Biochemist: The target is a bacterial DUF5615 domain-containing protein, with this sequence: MTIRLYLDEDVRPLLATVLRSRGYDVLTAAEAGRTGEPDLNQLEYAASEGRAFVTHNIRDFQRLAKEYGQQGLRHGGIVFAPQMPFKDLLRLTLRMLSQVGEEAFQDRVEWLTRFHG

The starting binder is: QKRGKMTLEEFKEVIDELFPDDDDDDDDEDDILFDMDIIYDLLVKNFSPKFRELIDKVFEEMREVVEKHRGNPKEARKKIKKKFLKIYDKMKNQ

In silico complex, binder last:
């Protein structure tokens, strides 16, 4: 099974639109009606849905990911995407989705840039 | 929650983001073909069946552009962008 994604509100919604056109299951915080909710709530929601969480907010979510692991809590994966041109964001995300399956991605914390071609 | 189809303006944005005018990238022919495949799927999923014949015709033209410009990917990208904008303009005026 391919990774299902949940995009943080700061990630361009155009990414979700393009990925869905290619058959991937992608949900945004805005589409879930969760814009403005605290960072912890966003991660908890993504985890409850079994979705990998994609965010540009690296510092805050690195802290939360560490706390999740220390408490033994499970999540669908966390992807740190630095700010980058949309072209690079899209290409790296598509490469990630083609290279790693949903089961293998559970509880992983990854930098999107590791999937550089 | 809103999961609507891509709008024409979002399609225009994808063209501009994938084919920027001031592109300093070291993209090669395979990168161009990859971007073309992304946009093909996007067009077929969001603007078919109404525009399917237009999409397929212009994509045949674009494949000829790529073949004719082997070794000059920057020129190929410029011409491919113009083809995508042709699709955009025709869809907008329908």
């Amino acid at each position: 099974m391919t990774i299902r994604l949940y995009l943080d509100e700061d990630v361009r919604p155009l990414l979700a639109t393009v990925l869905r056109s290619r058959g991937y299951d992608v949900l945004t915080a805005a589409e879930a009606g969760r814009t403005g909710e605290p960072d912890l709530n966003q991660l908890e929601y993504a985890a409850s849905e079994g979705r990998a969480f994609v965010t540009h907010n690296i510092r805050d979510f690195q802290r939360l990911a560490k706390e999740y692991g220390q408490q033994g809590l499970r999540h669908g994966g966390i992807v740190f995407a630095p700010q980058m041109p949309f072209k690079d964001l899209l290409r790296l995300t598509l490469r990630m989705l083609s290279q790693v399956g949903e089961e293998a991605f559970q509880d992983r914390v990854e930098w999107l840039t590791r999937f550089h071609g | 929650q809103k999961r609507g189809k891509m709008t024409l303006e979002e399609f225009k944005e994808v063209i501009d983001e994938l084919f920027p005018d001031d592109d300093d990238d070291d993209d090669d022919e395979d990168d161009i073909l990859f971007d073309m495949d992304i946009i093909y799927d996007l067009l077929v999923k969001n603007f078919s069946p109404k525009f399917r014949e237009l999409i397929d015709k212009v994509f045949e033209e674009m494949r000829e552009v790529v073949e004719k410009h082997r070794g000059n990917p920057k020129e190929a990208r410029k011409k491919i962008k113009k083809k995508f904008l042709k699709i955009y303009d025709k869809m907008k005026n329908q």

Structural biologist: All the structures and binding effects we discuss are computed predictions, not measurements.

Biochemist: The first step is E10→Q/K45→R in the binder. Is that predicted to bind more weakly than the starting design, or more strongly?

Structural biologist: Probably neither; the predictions are roughly equal. Position 10 moves from the target's L14 to T17, and position 45 from the target's S21 to R22. Both substitutions are conservative and seem merely to exchange neighbours. The starting design stays.

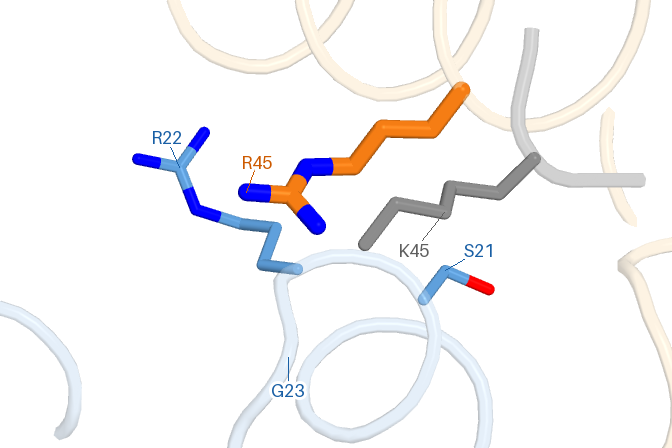
K45→R beside the target's S21, R22 and G23, with the old side chain gray, the new one orange and target residues blue. Each close-up shows one of several predicted models, with close polar atoms joined by dashes; some don't hold up in repeat predictions, and the text doesn't count them.

Biochemist: Would you expect D25→S/F34→E to leave it binding any differently?

Structural biologist: No, essentially no differently in the prediction. The binder's D25 gives up a salt bridge to the target's K87, and the glutamate replacing F34 leaves the target's L94 and only grazes R95. Neither lost contact appears essential, but the pair is not kept.

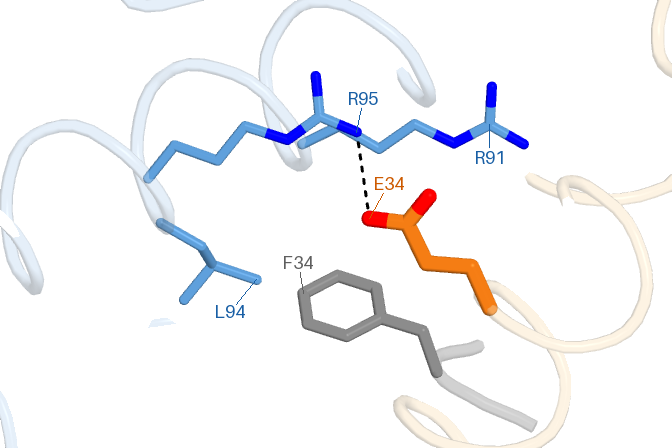
F34→E with the target's R91, L94 and R95.

Biochemist: What would you expect K2→N to do to binding strength, if anything?

Structural biologist: Probably nothing. Position 2 lies in the binder's N-terminal loop, where neither lysine nor asparagine keeps a steady contact with the target. The starting design remains the best design so far.

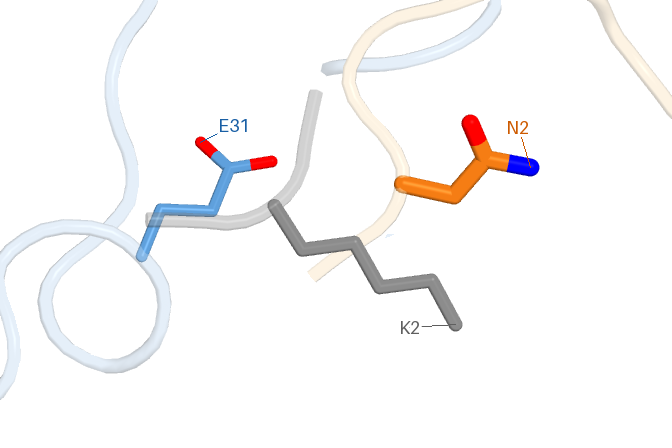
K2→N with the target's E31.

Biochemist: Up, down or flat: how does E10→Q/L18→M/F34→E affect predicted binding?

Structural biologist: Up, the prediction says, and all three substitutions carry forward. In the binder's first helix, Q10 shifts from the target's L14 to T17. L18 touched the target's K87, whereas the longer, flexible methionine also reaches the hydrophobic F86 and L90. In the second helix, E34 trades the target's L94 for contact with R91 and a salt bridge to R95. Better hydrophobic coverage and charge pairing could both help, though no substitution is isolated.

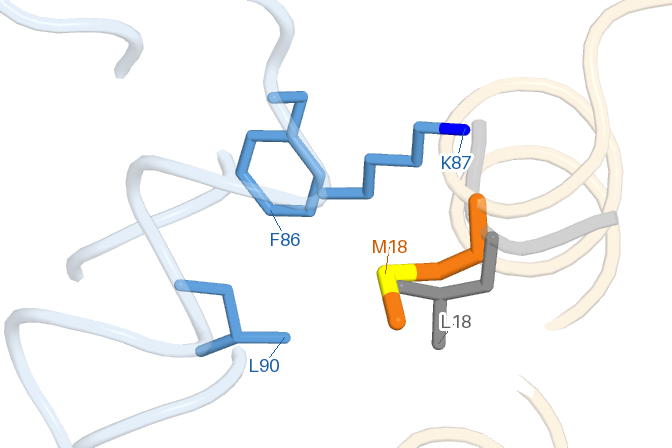
L18→M with the target's F86, K87 and L90.

Biochemist: Is the E13→N variant predicted to bind more tightly than this new best design?

Structural biologist: No, it is predicted to bind about as tightly, and is set aside. Asparagine, in the first helix, still lies against the target's L14 but cannot keep the salt bridge to R12. That bridge seems dispensable, perhaps because the binder's E17 also pairs with that arginine.

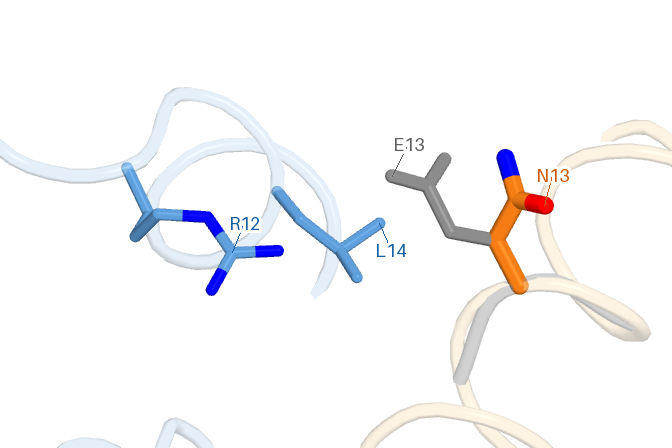
E13→N with the target's R12 and L14.

Biochemist: With E13→W/D35→W, would the binder be expected to hold on more firmly?

Structural biologist: No, less firmly by prediction, so we drop it. W13 loses the bridge to the target's R12 and hardly meets L14. In the second helix, W35 replaces a bridge to the target's R91 with contact against K87 and R91, while the binder's M18 and D23 lose hold of K87. The bulky ring may disturb that basic patch, but either tryptophan could be responsible.

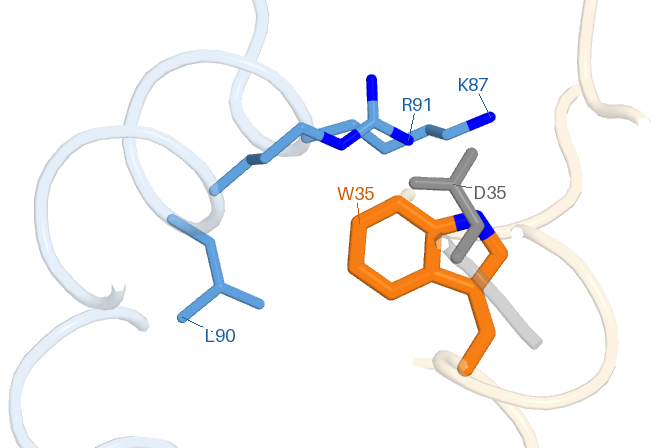
D35→W with the target's K87, L90 and R91.

Biochemist: Is the E13→I/D35→E/N46→H variant expected to bind more weakly than the best design so far, or more strongly?

Structural biologist: More weakly, the prediction suggests, and it is not kept. Isoleucine only brushes the target's R12 and L14, both of which E13 engaged. E35 preserves the bridge to the target's R91, and H46 hydrogen-bonds to S21, which N46 was only skimming. Backbone-mediated hydrogen bonds from the binder's I38 and K45 to the target's R22 disappear. Poorer coverage of L14 is one possible cost.

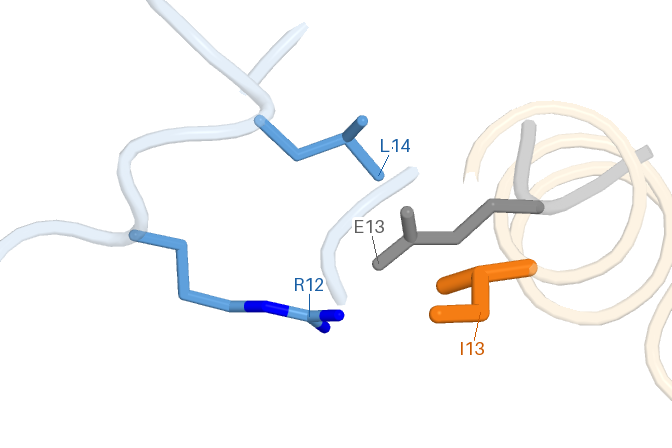
E13→I with the target's R12 and L14.

Biochemist: Would K2→N, now on the best design so far, change the computed binding?

Structural biologist: No, essentially no change is predicted. Again, neither side chain settles against the target, so the lysine stays.

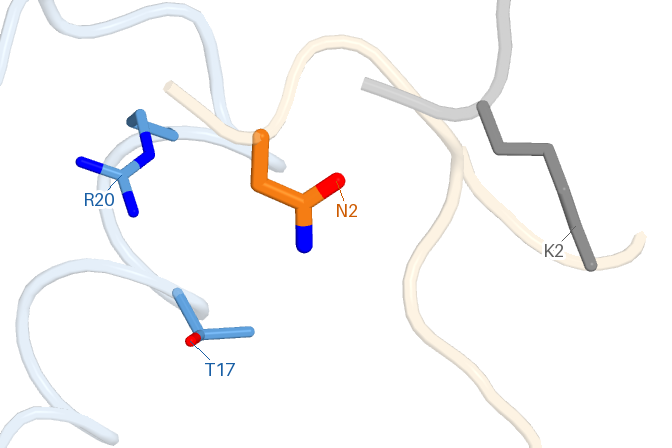
K2→N with the target's T17 and R20, the old binder laid onto the new pose.

Biochemist: What do you expect Q1→S/R3→F to do to binding?

Structural biologist: It is predicted to strengthen it, and both substitutions carry forward. Position 1 has no lasting contact before or after. R3 had none either, but phenylalanine rests against the target's R20 and E31. A flat aromatic ring can lie along such long side chains, and it may anchor the loose N-terminal loop. The contacts point to F3, although it is not tested alone.

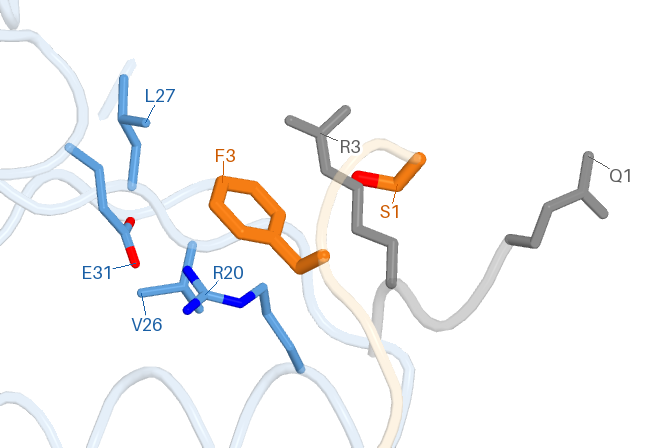
R3→F and Q1→S with the target's R20, V26, L27 and E31.

Biochemist: Up, down or flat for V14→Y/D25→E/N46→Y?

Structural biologist: Flat, as modelled, so nothing is kept. The binder's V14 touches the target's L14, and tyrosine extends to V18, F86 and L90 as well. Y46 swaps a hydrogen bond to the target's S21 for one to the backbone of T17. However, E25 loses the bridge to the target's K87, and E34 the one to R95. Gains and losses may cancel.

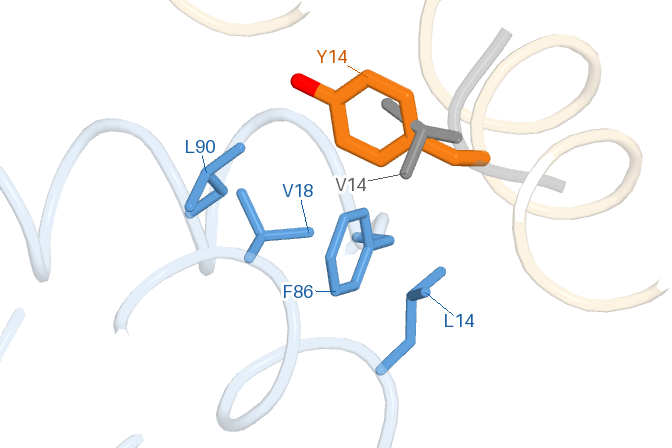
V14→Y with the target's L14, V18, F86 and L90.

Biochemist: Is the D35→S variant predicted to bind more tightly than the best design so far?

Structural biologist: Yes, more tightly in the prediction, and it carries forward. This time a single substitution gets the credit. The salt bridge to the target's R91 becomes a hydrogen bond, and the binder's D31 gains a backbone hydrogen bond with that same arginine. The binder's Q10 also meets the target's L14. With the acidic D27 and E34 already nearby, a small neutral residue may let R91 settle better than another carboxylate does.

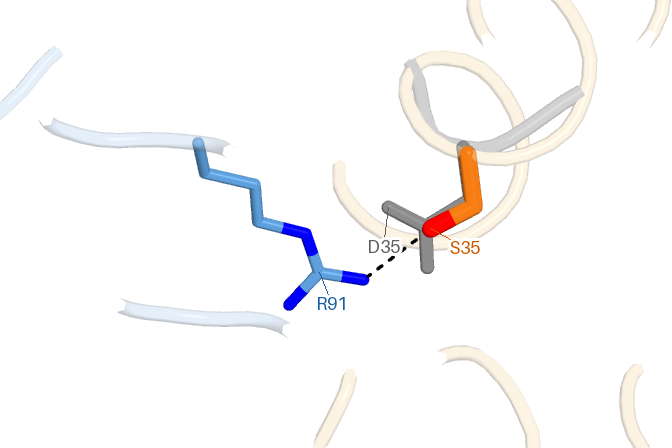
D35→S with the target's R91.

Biochemist: Would E13→M/L42→V be expected to give a firmer hold?

Structural biologist: No, the expected hold is about as firm as before, and the pair is left behind. Methionine gives up the bridge to the target's R12 but still covers L14. In the second helix, L42 sat against the target's V18, which the shorter valine scarcely reaches. A smaller hydrophobic residue appears tolerable there.

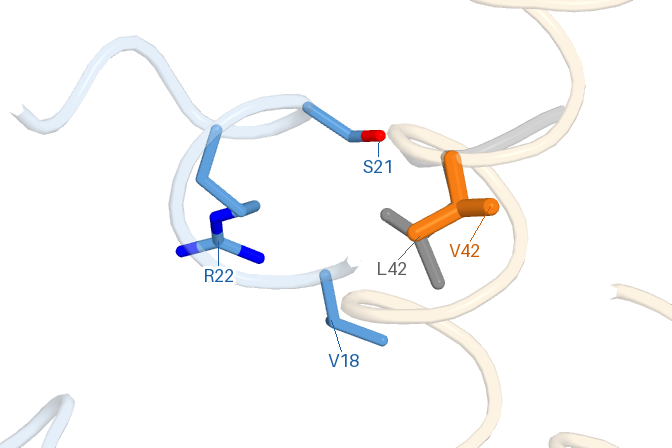
L42→V with the target's V18, S21 and R22.

Biochemist: Is the E13→I/D25→K/E34→Q variant predicted to bind more weakly or more strongly?

Structural biologist: More weakly, as computed, so it is discarded. Each substitution removes a salt bridge, to the target's R12, K87 and R95 respectively, and K25 puts a positive charge in a loop that faces a basic surface. The binder's D23 and D37 form new bridges, apparently without compensating. I13 again hardly reaches the target's L14. So far, position 13 keeps that contact in the level steps and loses it in those predicted weaker, though the latter all include other substitutions.

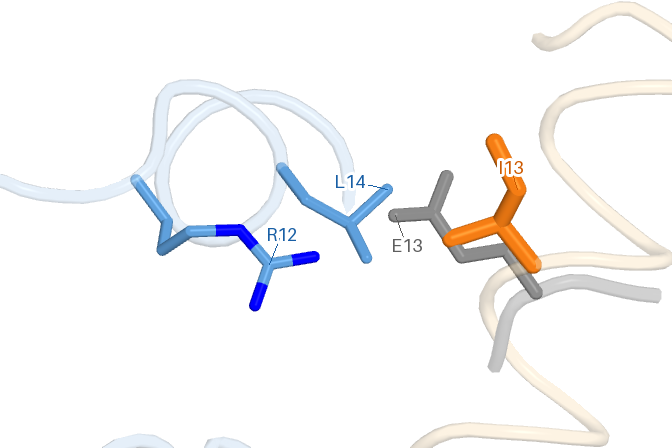
E13→I with the target's R12 and L14.

Biochemist: Would you expect V14→N/D27→E/L42→W to leave it binding any differently?

Structural biologist: Yes, far more weakly by prediction, and it is dropped. The variant cannot be placed reliably on the target, so its contacts offer no explanation. Previously, V14 met the target's L14, D27 bridged K87 and R91, and L42 met V18. A polar residue on a hydrophobic patch, or an oversized tryptophan, could plausibly upset the fit.

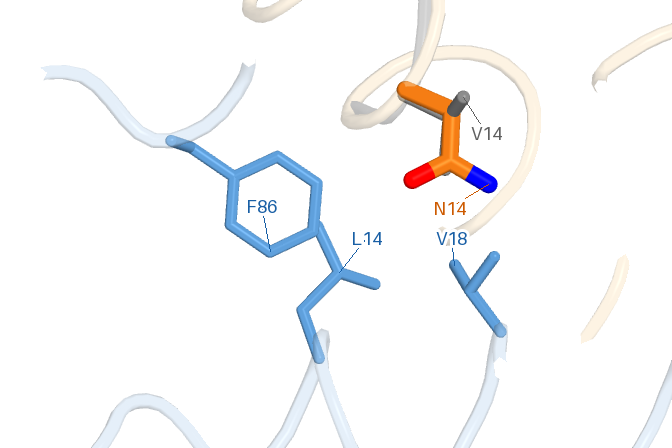
V14→N with the target's L14, V18 and F86, the variant laid onto the earlier design's pose.

Biochemist: What should K45→T do to the predicted binding strength, if anything?

Structural biologist: Probably nothing. By now this second-helix lysine only skims the target's S21 and R22, and threonine likewise just brushes S21. There seems little to lose, and the best design so far stands.

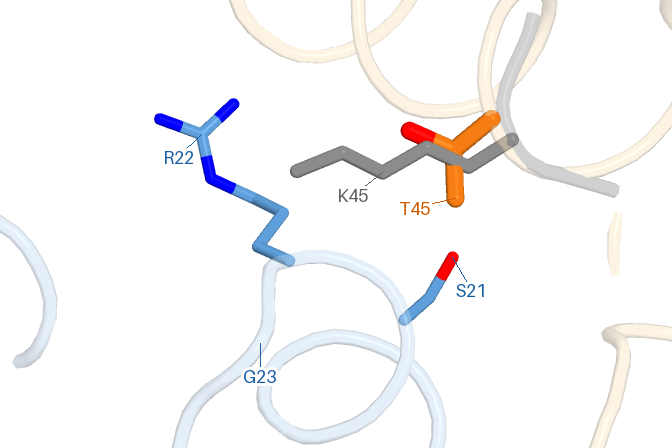
K45→T with the target's S21, R22 and G23.

Biochemist: Up, down or flat with S35→E/K45→R?

Structural biologist: Down, according to the prediction, and neither is kept. E35 restores a salt bridge to the target's R91, while the binder's D31 trades its backbone hydrogen bond there for a bridge too. R45 lies against the target's R22, bringing like charges together. K45→R was part of a level step earlier, and serine outdid aspartate at 35, so I suspect the glutamate more.

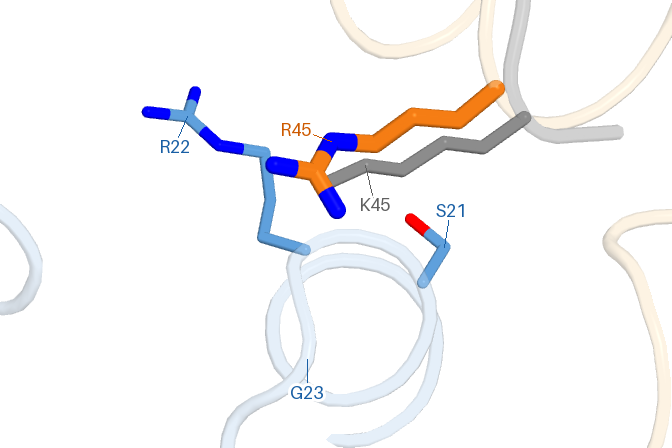
K45→R with the target's S21, R22 and G23.

Biochemist: Is the M18→W/D31→E variant predicted to bind more tightly?

Structural biologist: No, the modelled binding is far weaker, and the pair is rejected. Tryptophan keeps methionine's contacts with the target's K87 and L90 and adds F86, but the binder's Q10 slips off the target's L14 and E13 loses R12. E31, in the binder's second helix, lacks the backbone hydrogen bond D31 made with the target's R91. The rigid ring may displace the first helix, though the contacts do not fully explain so large a drop.

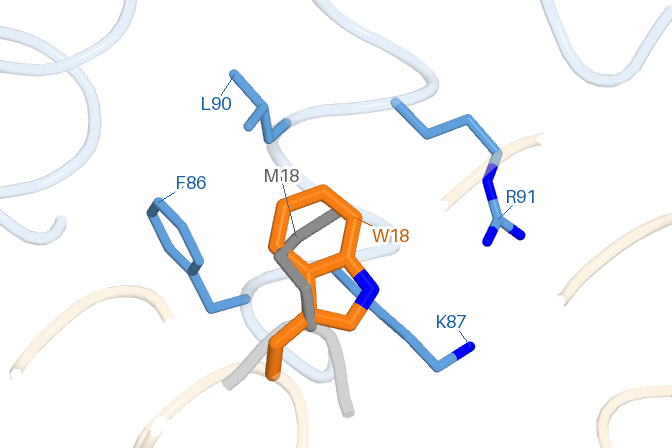
M18→W with the target's F86, K87, L90 and R91.

Biochemist: With F3→Y/E17→K/L42→F, would it be expected to hold on more firmly?

Structural biologist: No, far less firmly in the prediction, so this is dropped too. Y3 does not keep phenylalanine's place on the target's R20 and E31. K17 still touches the target's F86 but turns a salt bridge with R12 into a meeting of positive charges. F42 shifts from the target's V18 to S21, and the binder's N46 loses its hydrogen bond there. Any of these could contribute.

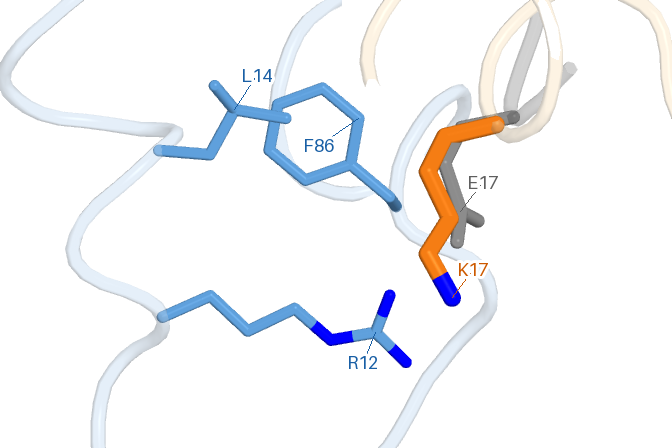
E17→K with the target's R12, L14 and F86.

Biochemist: Which design is best overall?

Structural biologist: The one carrying Q1→S/R3→F/E10→Q/L18→M/F34→E/D35→S. It is predicted to bind far better than the start, with a confidently modelled interface. Its sequence is: SKFGKMTLEQFKEVIDEMFPDDDDDDDDEDDILESMDIIYDLLVKNFSPKFRELIDKVFEEMREVVEKHRGNPKEARKKIKKKFLKIYDKMKNQ

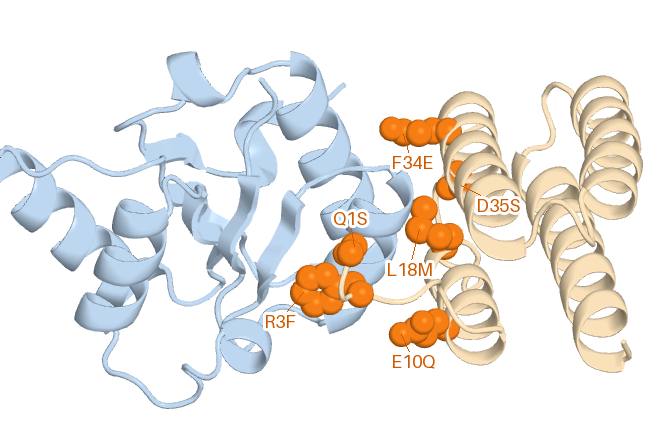
The final complex, with the target pale blue, the binder pale orange and side chains that differ from the start as orange spheres.

Biochemist: So what does this target want from a binder?

Structural biologist: The predictions favor hydrophobic side chains of moderate size across the target's helices: the binder's M6 on T17 and V18, V14 on L14, M18 on K87 and L90, I38 on L94, and L42 on V18. They also favor phenylalanine at binder position 3, against the target's R20 and E31.

Around those, they favor acids facing the target's basic residues: the binder's E17 at R12, D25 and D27 around K87 and R91, E34 at R95, and D41 at R22. Binder position 35 does best as a small, neutral serine, sharing the target's R91 with D31. Position 13 seems to need contact with the target's L14 more than a charge, while positions 2 and 45 look tolerant.

They argue against an acid at binder position 35. More tentatively, since these came in combinations, avoid lysine at 17 or 25, asparagine at 14, isoleucine at 13, tyrosine at 3, and large aromatics at 13, 18, 35 or 42.